Side-chain substitutions in a minibinder against S23 ribosomal protein

The target was the S23 ribosomal protein from Prevotellaceae.

Target sequence: MNSMKAPIFSFEKLKVWQKARSFHREVFRLTTSFPYEQNYALIPQIRRAALSVPSNISEGAGRLGSKEFVHFISIAYGSLMETMNQLILADDMGYVPEEMMVKLRLDVAEIARMLTALKKKVECGANKGDLMDF

Starting binder sequence: PSIEEIERAFTALNFRIRREGITDFEERKRLFSEFFDKFGIRNEKLLLAFAEAQGVPPGWSDEAFAGLIQFMFQRLRKVVERQRAQ

Predicted structure:
Amino acid sequence: MNSMKAPIFSFEKLKVWQKARSFHREVFRLTTSFPYEQNYALIPQIRRAALSVPSNISEGAGRLGSKEFVHFISIAYGSLMETMNQLILADDMGYVPEEMMVKLRLDVAEIARMLTALKKKVECGANKGDLMDF
Amino acid sequence: PSIEEIERAFTALNFRIRREGITDFEERKRLFSEFFDKFGIRNEKLLLAFAEAQGVPPGWSDEAFAGLIQFMFQRLRKVVERQRAQ
């Protein structure tokens, strides 16, 4: 069965992309409660970093070569770490509820594991259809 | 109860949940509720966040899982310390 006949692009089937999409939404919602003075400082920076995670996953999945896909997975991983750093800094300022810090750190840990596993699978020459569980 | 006693109990509870494969949300919620009640901790949002955590994703080592529990406990410790300062 050829999944490319569906209206859903291949990156949408990646579980890590779906998780990164949800993570971005949560980060965006969190930052709407940050103090106004952060509108020109922390807010745009953390929002950009969080958006870059699913964006780089989707861009890599659209590339024809495995090396290019691996490259964009690595960029997504870096953006995830940048987001984690900025969440820690926001938490230091008292902007992050304790329960949200728990949830978001667990989400980061899960996405990081999924990106690492996806990268290894792609490096081993997996067909695109074999990636649906990642 | 000391912060150290709370930490030991929290760690044991989280490892028990992982070891026993407790996947049911209502059962995890009940276990964390019993823990919070035992130590007089009042924070429903944090309780629910702990219960909603599905545990460490599959494939994490015991060491990595212990590290995450330690991070989660630091959140709990802040809540306990805040509560006791009243």

All structures were computed rather than measured, and every statement about binding is a prediction drawn from a modelled interface score.

The first design made K45→N + V79→K in the starting binder, which served as the initial parent. Binder K45, on helix 3, lay against target E99, and V79, on helix 4, against target E98. The pair was predicted to impair binding severely. No reliable bound arrangement emerged, and the loss could not be assigned to either substitution.

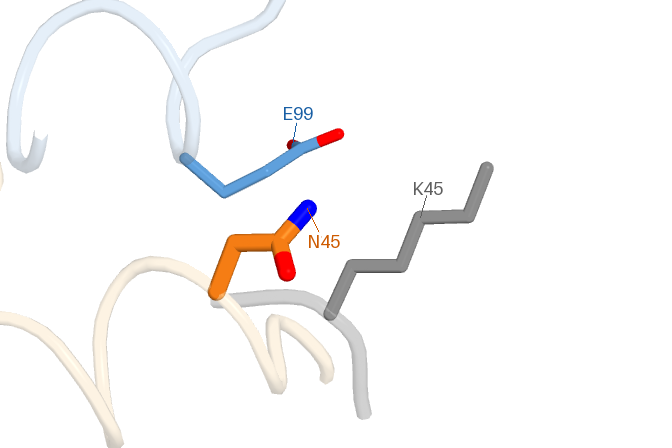
K45→N overlaid on the parent complex near target E99, with the old side chain gray, the new one orange and target residues blue. Dashes in these pictures mark polar contacts in a single prediction; the text follows the consensus of the predictions, so the two can differ.

The next design, K45→A, cut the lysine touching target E99 back to a methyl group. It was predicted to be harmless but no improvement, so the parent was kept. Alanine still touched E99, which suggested that neither the length nor the charge of lysine mattered much here.

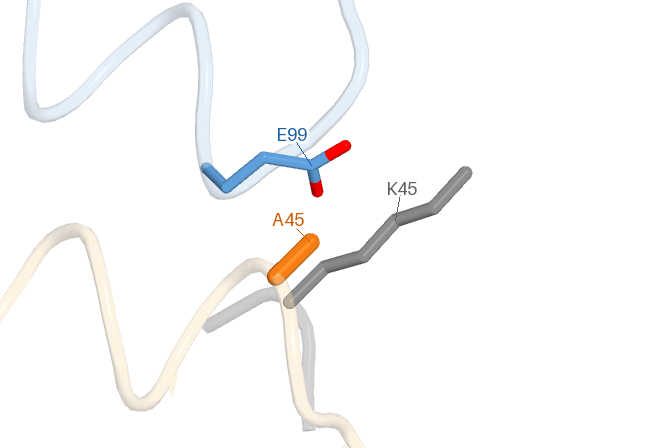
K45→A beside target E99.

V56→R replaced a helix 3 valine that had no consistent contact with the target. This design outperformed the parent in silico by a wide margin and took its place. The arginine formed salt bridges with target D107 and E110 and lay against L106, while binder W60 shifted from target A109 to L106. Arginine can offer its hydrocarbon stem to a leucine and its charged tip to carboxylates, and these gains apparently outweighed the nearby positive charges of target K19 and K103.

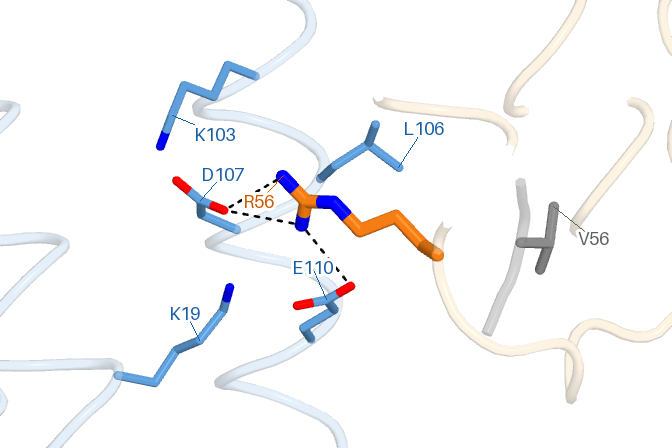
V56→R among target K19, K103, L106, D107 and E110, with the old binder overlaid on the new complex.

With R56 in place, L46→Y + V79→L enlarged two nonpolar residues. L46, on helix 3, had touched target E98 and E99, and V79 had touched E98. The modelled interface deteriorated sharply, and the binder could not be placed with confidence. Crowding near the glutamates was a possible cause, although neither substitution was tested alone.

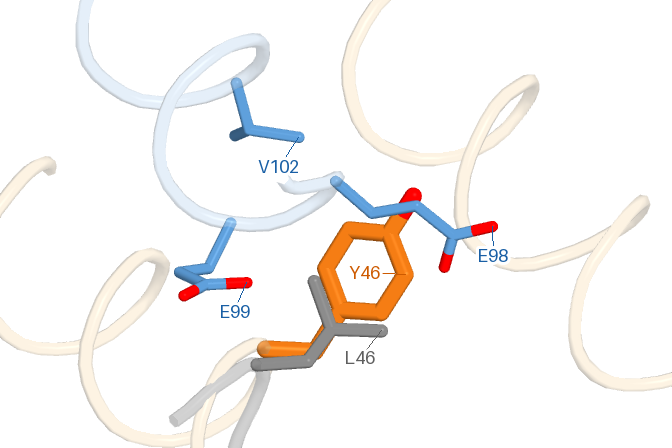
L46→Y with target E98, E99 and V102.

F25→Y added a hydroxyl group to a helix 2 residue that made no lasting target contact. The design was about level with the parent by the score and was not carried forward. Tyrosine also stayed clear of the target, and although binder W60 regained contact with target A109, this brought no evident benefit.

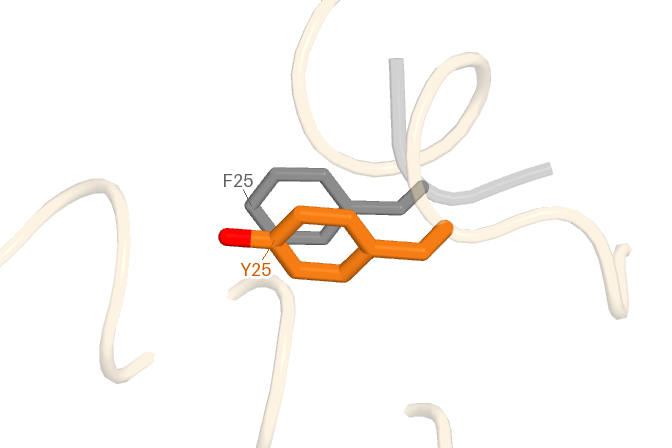
F25→Y, with no target residue near enough to be drawn.

A49→H put a polar ring on helix 3, where the alanine methyl group had rested against target E99 and V102. The design was far inferior by the score, and its binding geometry was uncertain. Either the bulk or the polarity of histidine could have been responsible.

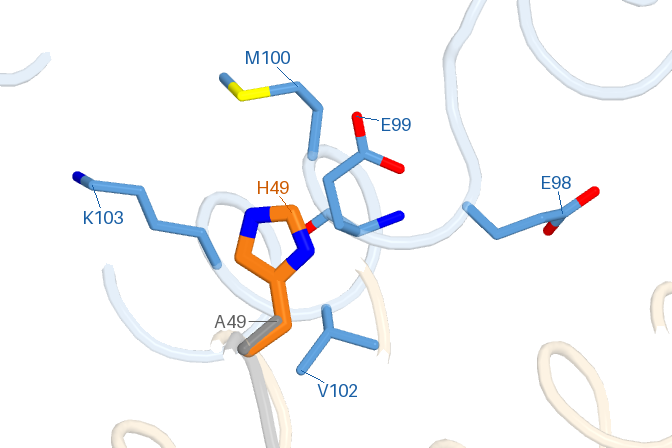
A49→H overlaid on the parent complex near target E98, E99, V102 and K103.

A49→F presented a nonpolar ring to the same target residues, E99 and V102. It underperformed badly in silico, again without a dependable model of the complex. Since polar and nonpolar rings both failed, size was the likelier problem: helix 3 probably approached the target too closely here to admit a large side chain.

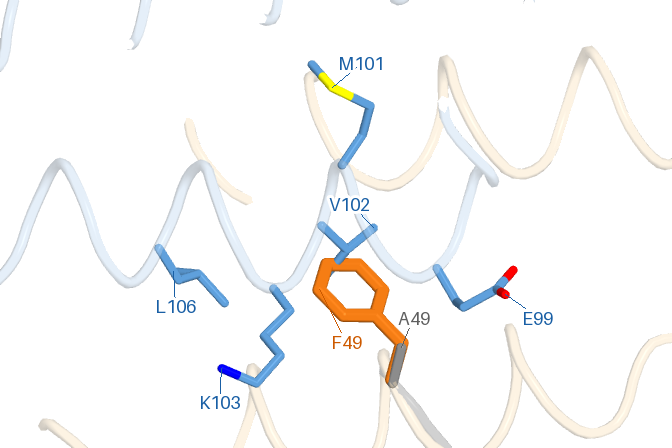
A49→F overlaid on the parent complex near target E99, V102, K103 and L106.

R56→Y exchanged the arginine that bridged to target D107 and E110 and lay against L106 for a neutral aromatic residue. The substitution was predicted to be very harmful. Tyrosine only grazed L106, the salt bridges disappeared, and binder W60 moved from target L106 back to A109. Both valine and tyrosine had now ranked well below arginine, which pointed to a need for positive charge with reach.

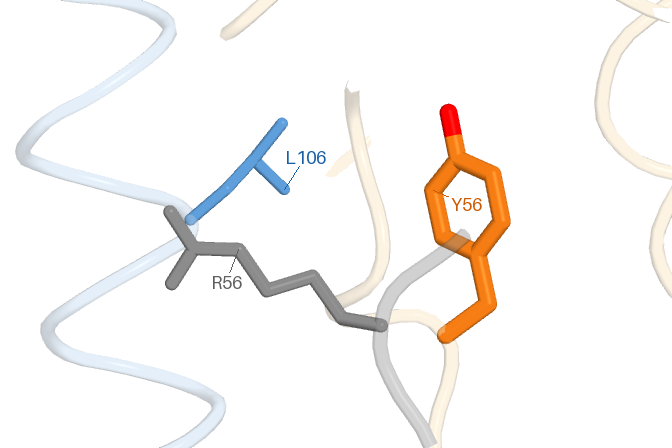
R56→Y beside target L106, with the old binder overlaid on the new complex.

L68→M altered a helix 4 leucine that touched target L106. The modelled interface improved, and this design, carrying R56 and M68, became the parent. Methionine touched the same leucine, so the contacts alone did not explain the gain. Its flexible, unbranched chain may have fitted the nonpolar surface more comfortably.

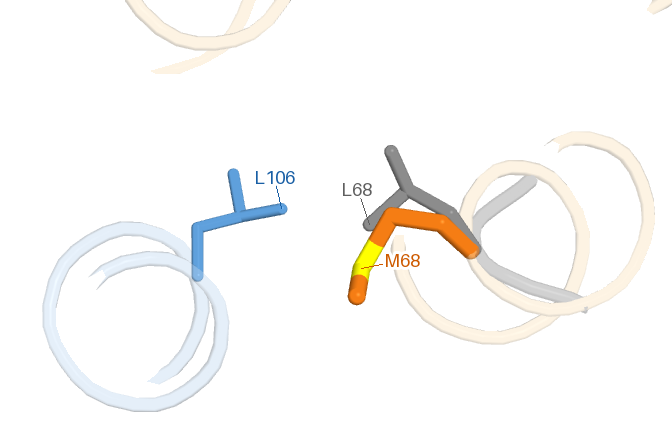
L68→M against target L106.

R75→H changed a helix 4 arginine that formed salt bridges with target D91 and E98 and lay along E98, M101 and V102. It was predicted to impair binding greatly, and no trustworthy placement was obtained. Histidine is shorter and mostly uncharged at neutral pH, so it probably could not engage the acidic residues as arginine had.

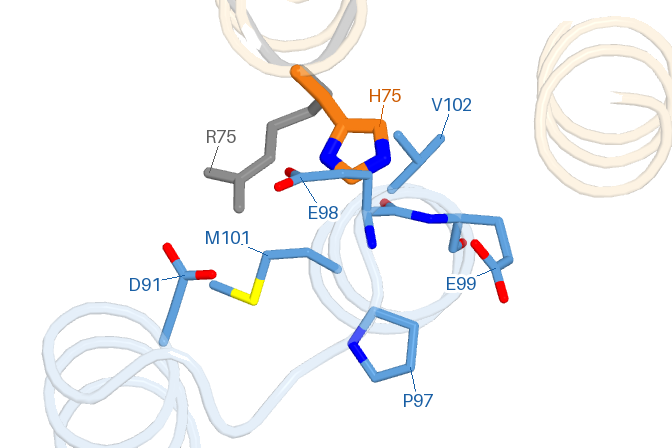
R75→H overlaid on the parent complex near target D91, E98, M101 and V102.

R75→S + R82→Y replaced that same arginine together with another farther along helix 4, which had paired with target E98. The design fell far below the parent by the score. Serine made only glancing contact with target E98, M101 and V102, and tyrosine found no stable partner. Binder A49 also lost target V102, and binder F71 lost M101 and V102. Removing the salt bridges seemed to loosen the neighboring packing, though the share of each substitution was unknown.

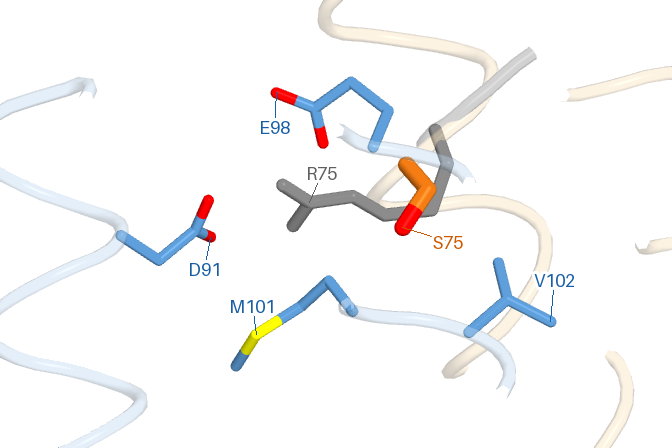
R75→S with target D91, E98, M101 and V102.

R75→E reversed the charge of the residue paired with target D91 and E98. The modelled interface deteriorated drastically, leaving the binder's position unresolved. A carboxylate facing these acidic residues would be expected to turn attraction into repulsion.

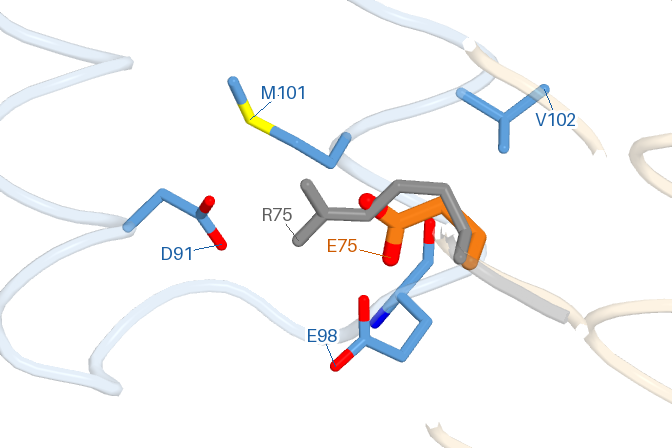
R75→E overlaid on the parent complex near target D91, E98, M101 and V102.

R75→Y placed an aromatic ring where arginine had spanned both the target's acidic residues and its nonpolar M101 and V102. This design strongly underperformed in silico and gave no convincing complex. Bulk and a hydroxyl group apparently could not replace the salt bridges. Every replacement tried at position 75 was consistent with a need for a long, positively charged side chain.

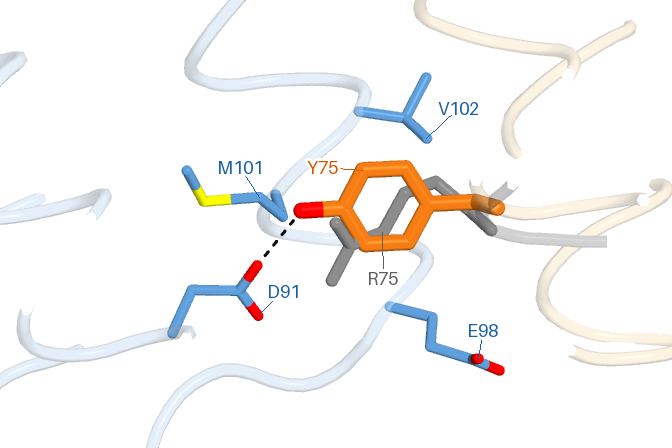
R75→Y with target D91, E98, M101 and V102.

K78→E reversed a charge one turn along helix 4. The lysine touched target E98 in the parent and had also paired with target D91 in the starting binder. The substitution was predicted to be highly harmful, and the model did not settle on a bound position. Repulsion from the same acidic patch was the likely reason.

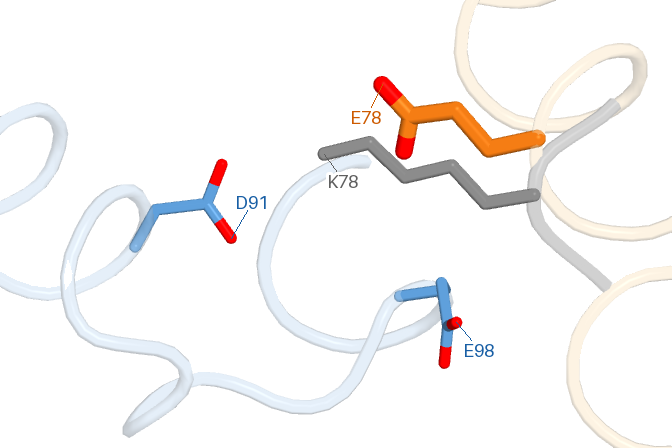
K78→E with target D91 and E98.

R56→Y was then made in the parent containing M68. Here the arginine donated a hydrogen bond to the backbone of target K103, besides its contacts with L106, D107 and E110. The design was far inferior by the score. Tyrosine rested properly against L106 this time but made none of the polar interactions, suggesting that nonpolar contact alone was insufficient at this position.

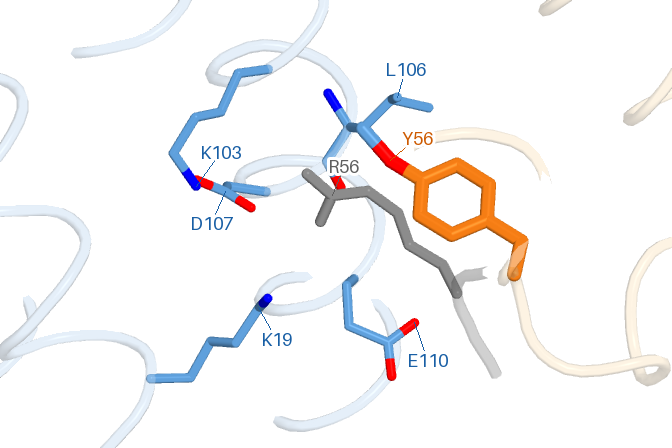
R56→Y among target K19, K103, L106, D107 and E110.

V79→A shortened the helix 4 valine that touched target E98. It underperformed in silico, plainly but not drastically, and valine was retained. Alanine no longer kept contact with the target, so the loss probably reflected missing packing against the hydrocarbon part of the glutamate.

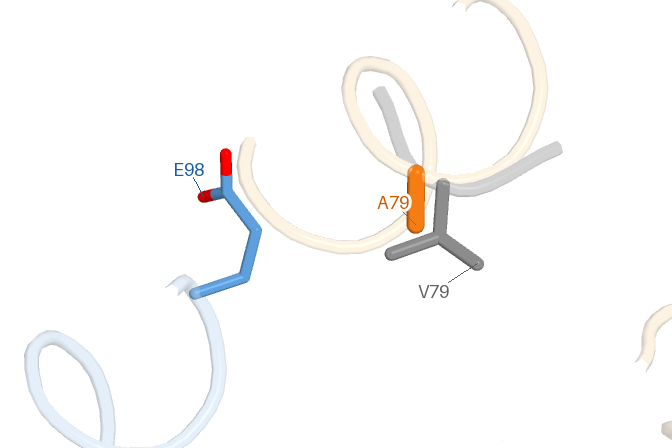
V79→A beside target E98.

R82→M exchanged the arginine paired with target E98 for a long but neutral side chain. A large impairment of binding was predicted, and the complex was too uncertain for new contacts to be read. Because R75 was intact, the result suggested that the charge at position 82 mattered in its own right in this parent.

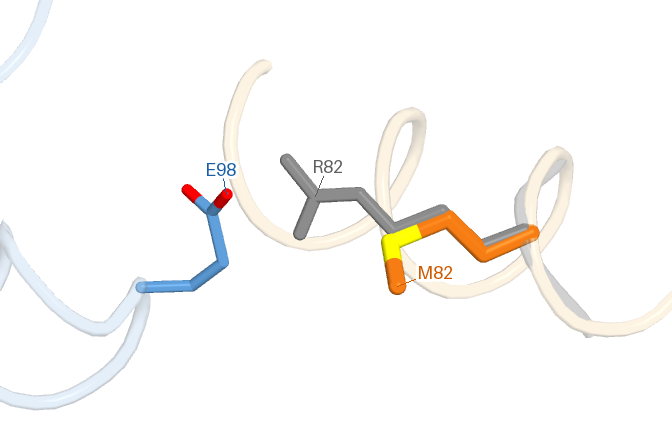
R82→M overlaid on the parent complex near target E98.

F71→A removed a helix 4 ring that lay across target M101, V102 and R105. The modelled interface deteriorated severely, with no well-defined placement of the binder. A methyl group presumably could not cover this largely nonpolar surface, and the binder's charged residues did not compensate.

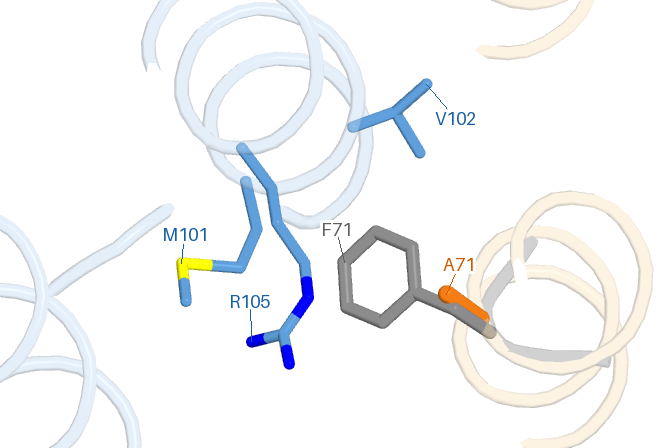
F71→A overlaid on the parent complex near target M101, V102 and R105.

P57→M + A64→E changed a loop proline that only brushed target E110 and R113, and a helix 4 alanine with no persistent target contact. The pair was predicted to improve binding and was carried forward. M57 settled against target L106, and E64 formed a salt bridge with target R113. Binder M68 and M72 gained contact with target V102, while binder F71 lost V102 and binder R75 lost M101. Added nonpolar packing and the new charge pair could each have helped, but no design separated them.

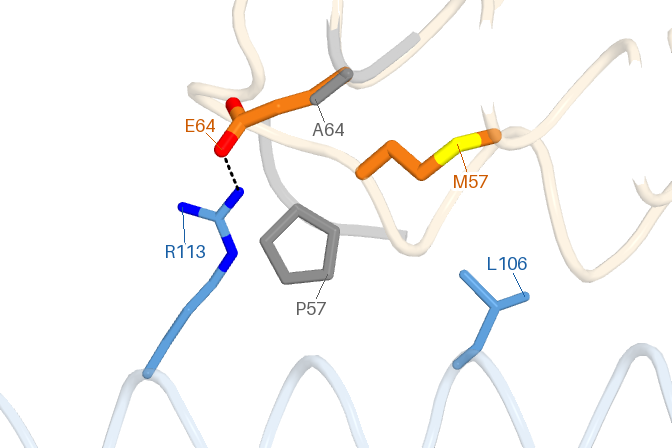
P57→M + A64→E with target L106 and R113, the old binder overlaid on the new complex.

This last design ranked highest in the series. It differed from the starting binder by V56→R + P57→M + A64→E + L68→M, was far superior to it by the score, and had a confidently modelled interface.

Final binder sequence: PSIEEIERAFTALNFRIRREGITDFEERKRLFSEFFDKFGIRNEKLLLAFAEAQGRMPGWSDEEFAGMIQFMFQRLRKVVERQRAQ

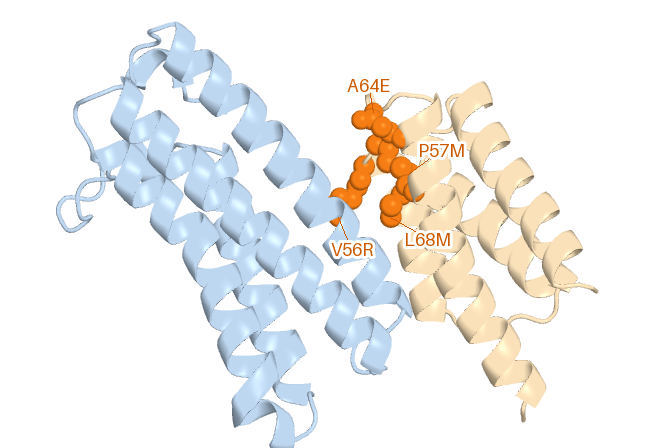
The final complex, with the target pale blue, the binder pale orange and side chains that differ from the start as orange spheres.

The predictions favored a binder that covered the nonpolar middle of this helical site and matched the charges on either side. Target M101, V102 and L106 were met by large nonpolar binder residues, including F50, M57, W60, M68, F71 and M72. Position 71 needed more than alanine could supply, and position 68 did better with methionine than with leucine.

On one side, target D91 and E98 favored long, positive side chains at binder positions 75 and 78, with valine packing alongside at 79. Arginine was also preferred to methionine at 82, although its salt bridge was not seen in the final model. On the other side, target D107 and E110 favored arginine at binder position 56, and target R113 paired with glutamate at 64, a substitution assessed only together with M57.

The predictions argued against rings at binder position 49, acidic residues at 75 or 78, neutral replacements for the arginines at 56, 75 and 82, and trimming 71 or 79 to alanine. Alanine at 45 and tyrosine at 25 were tolerated but offered no predicted gain.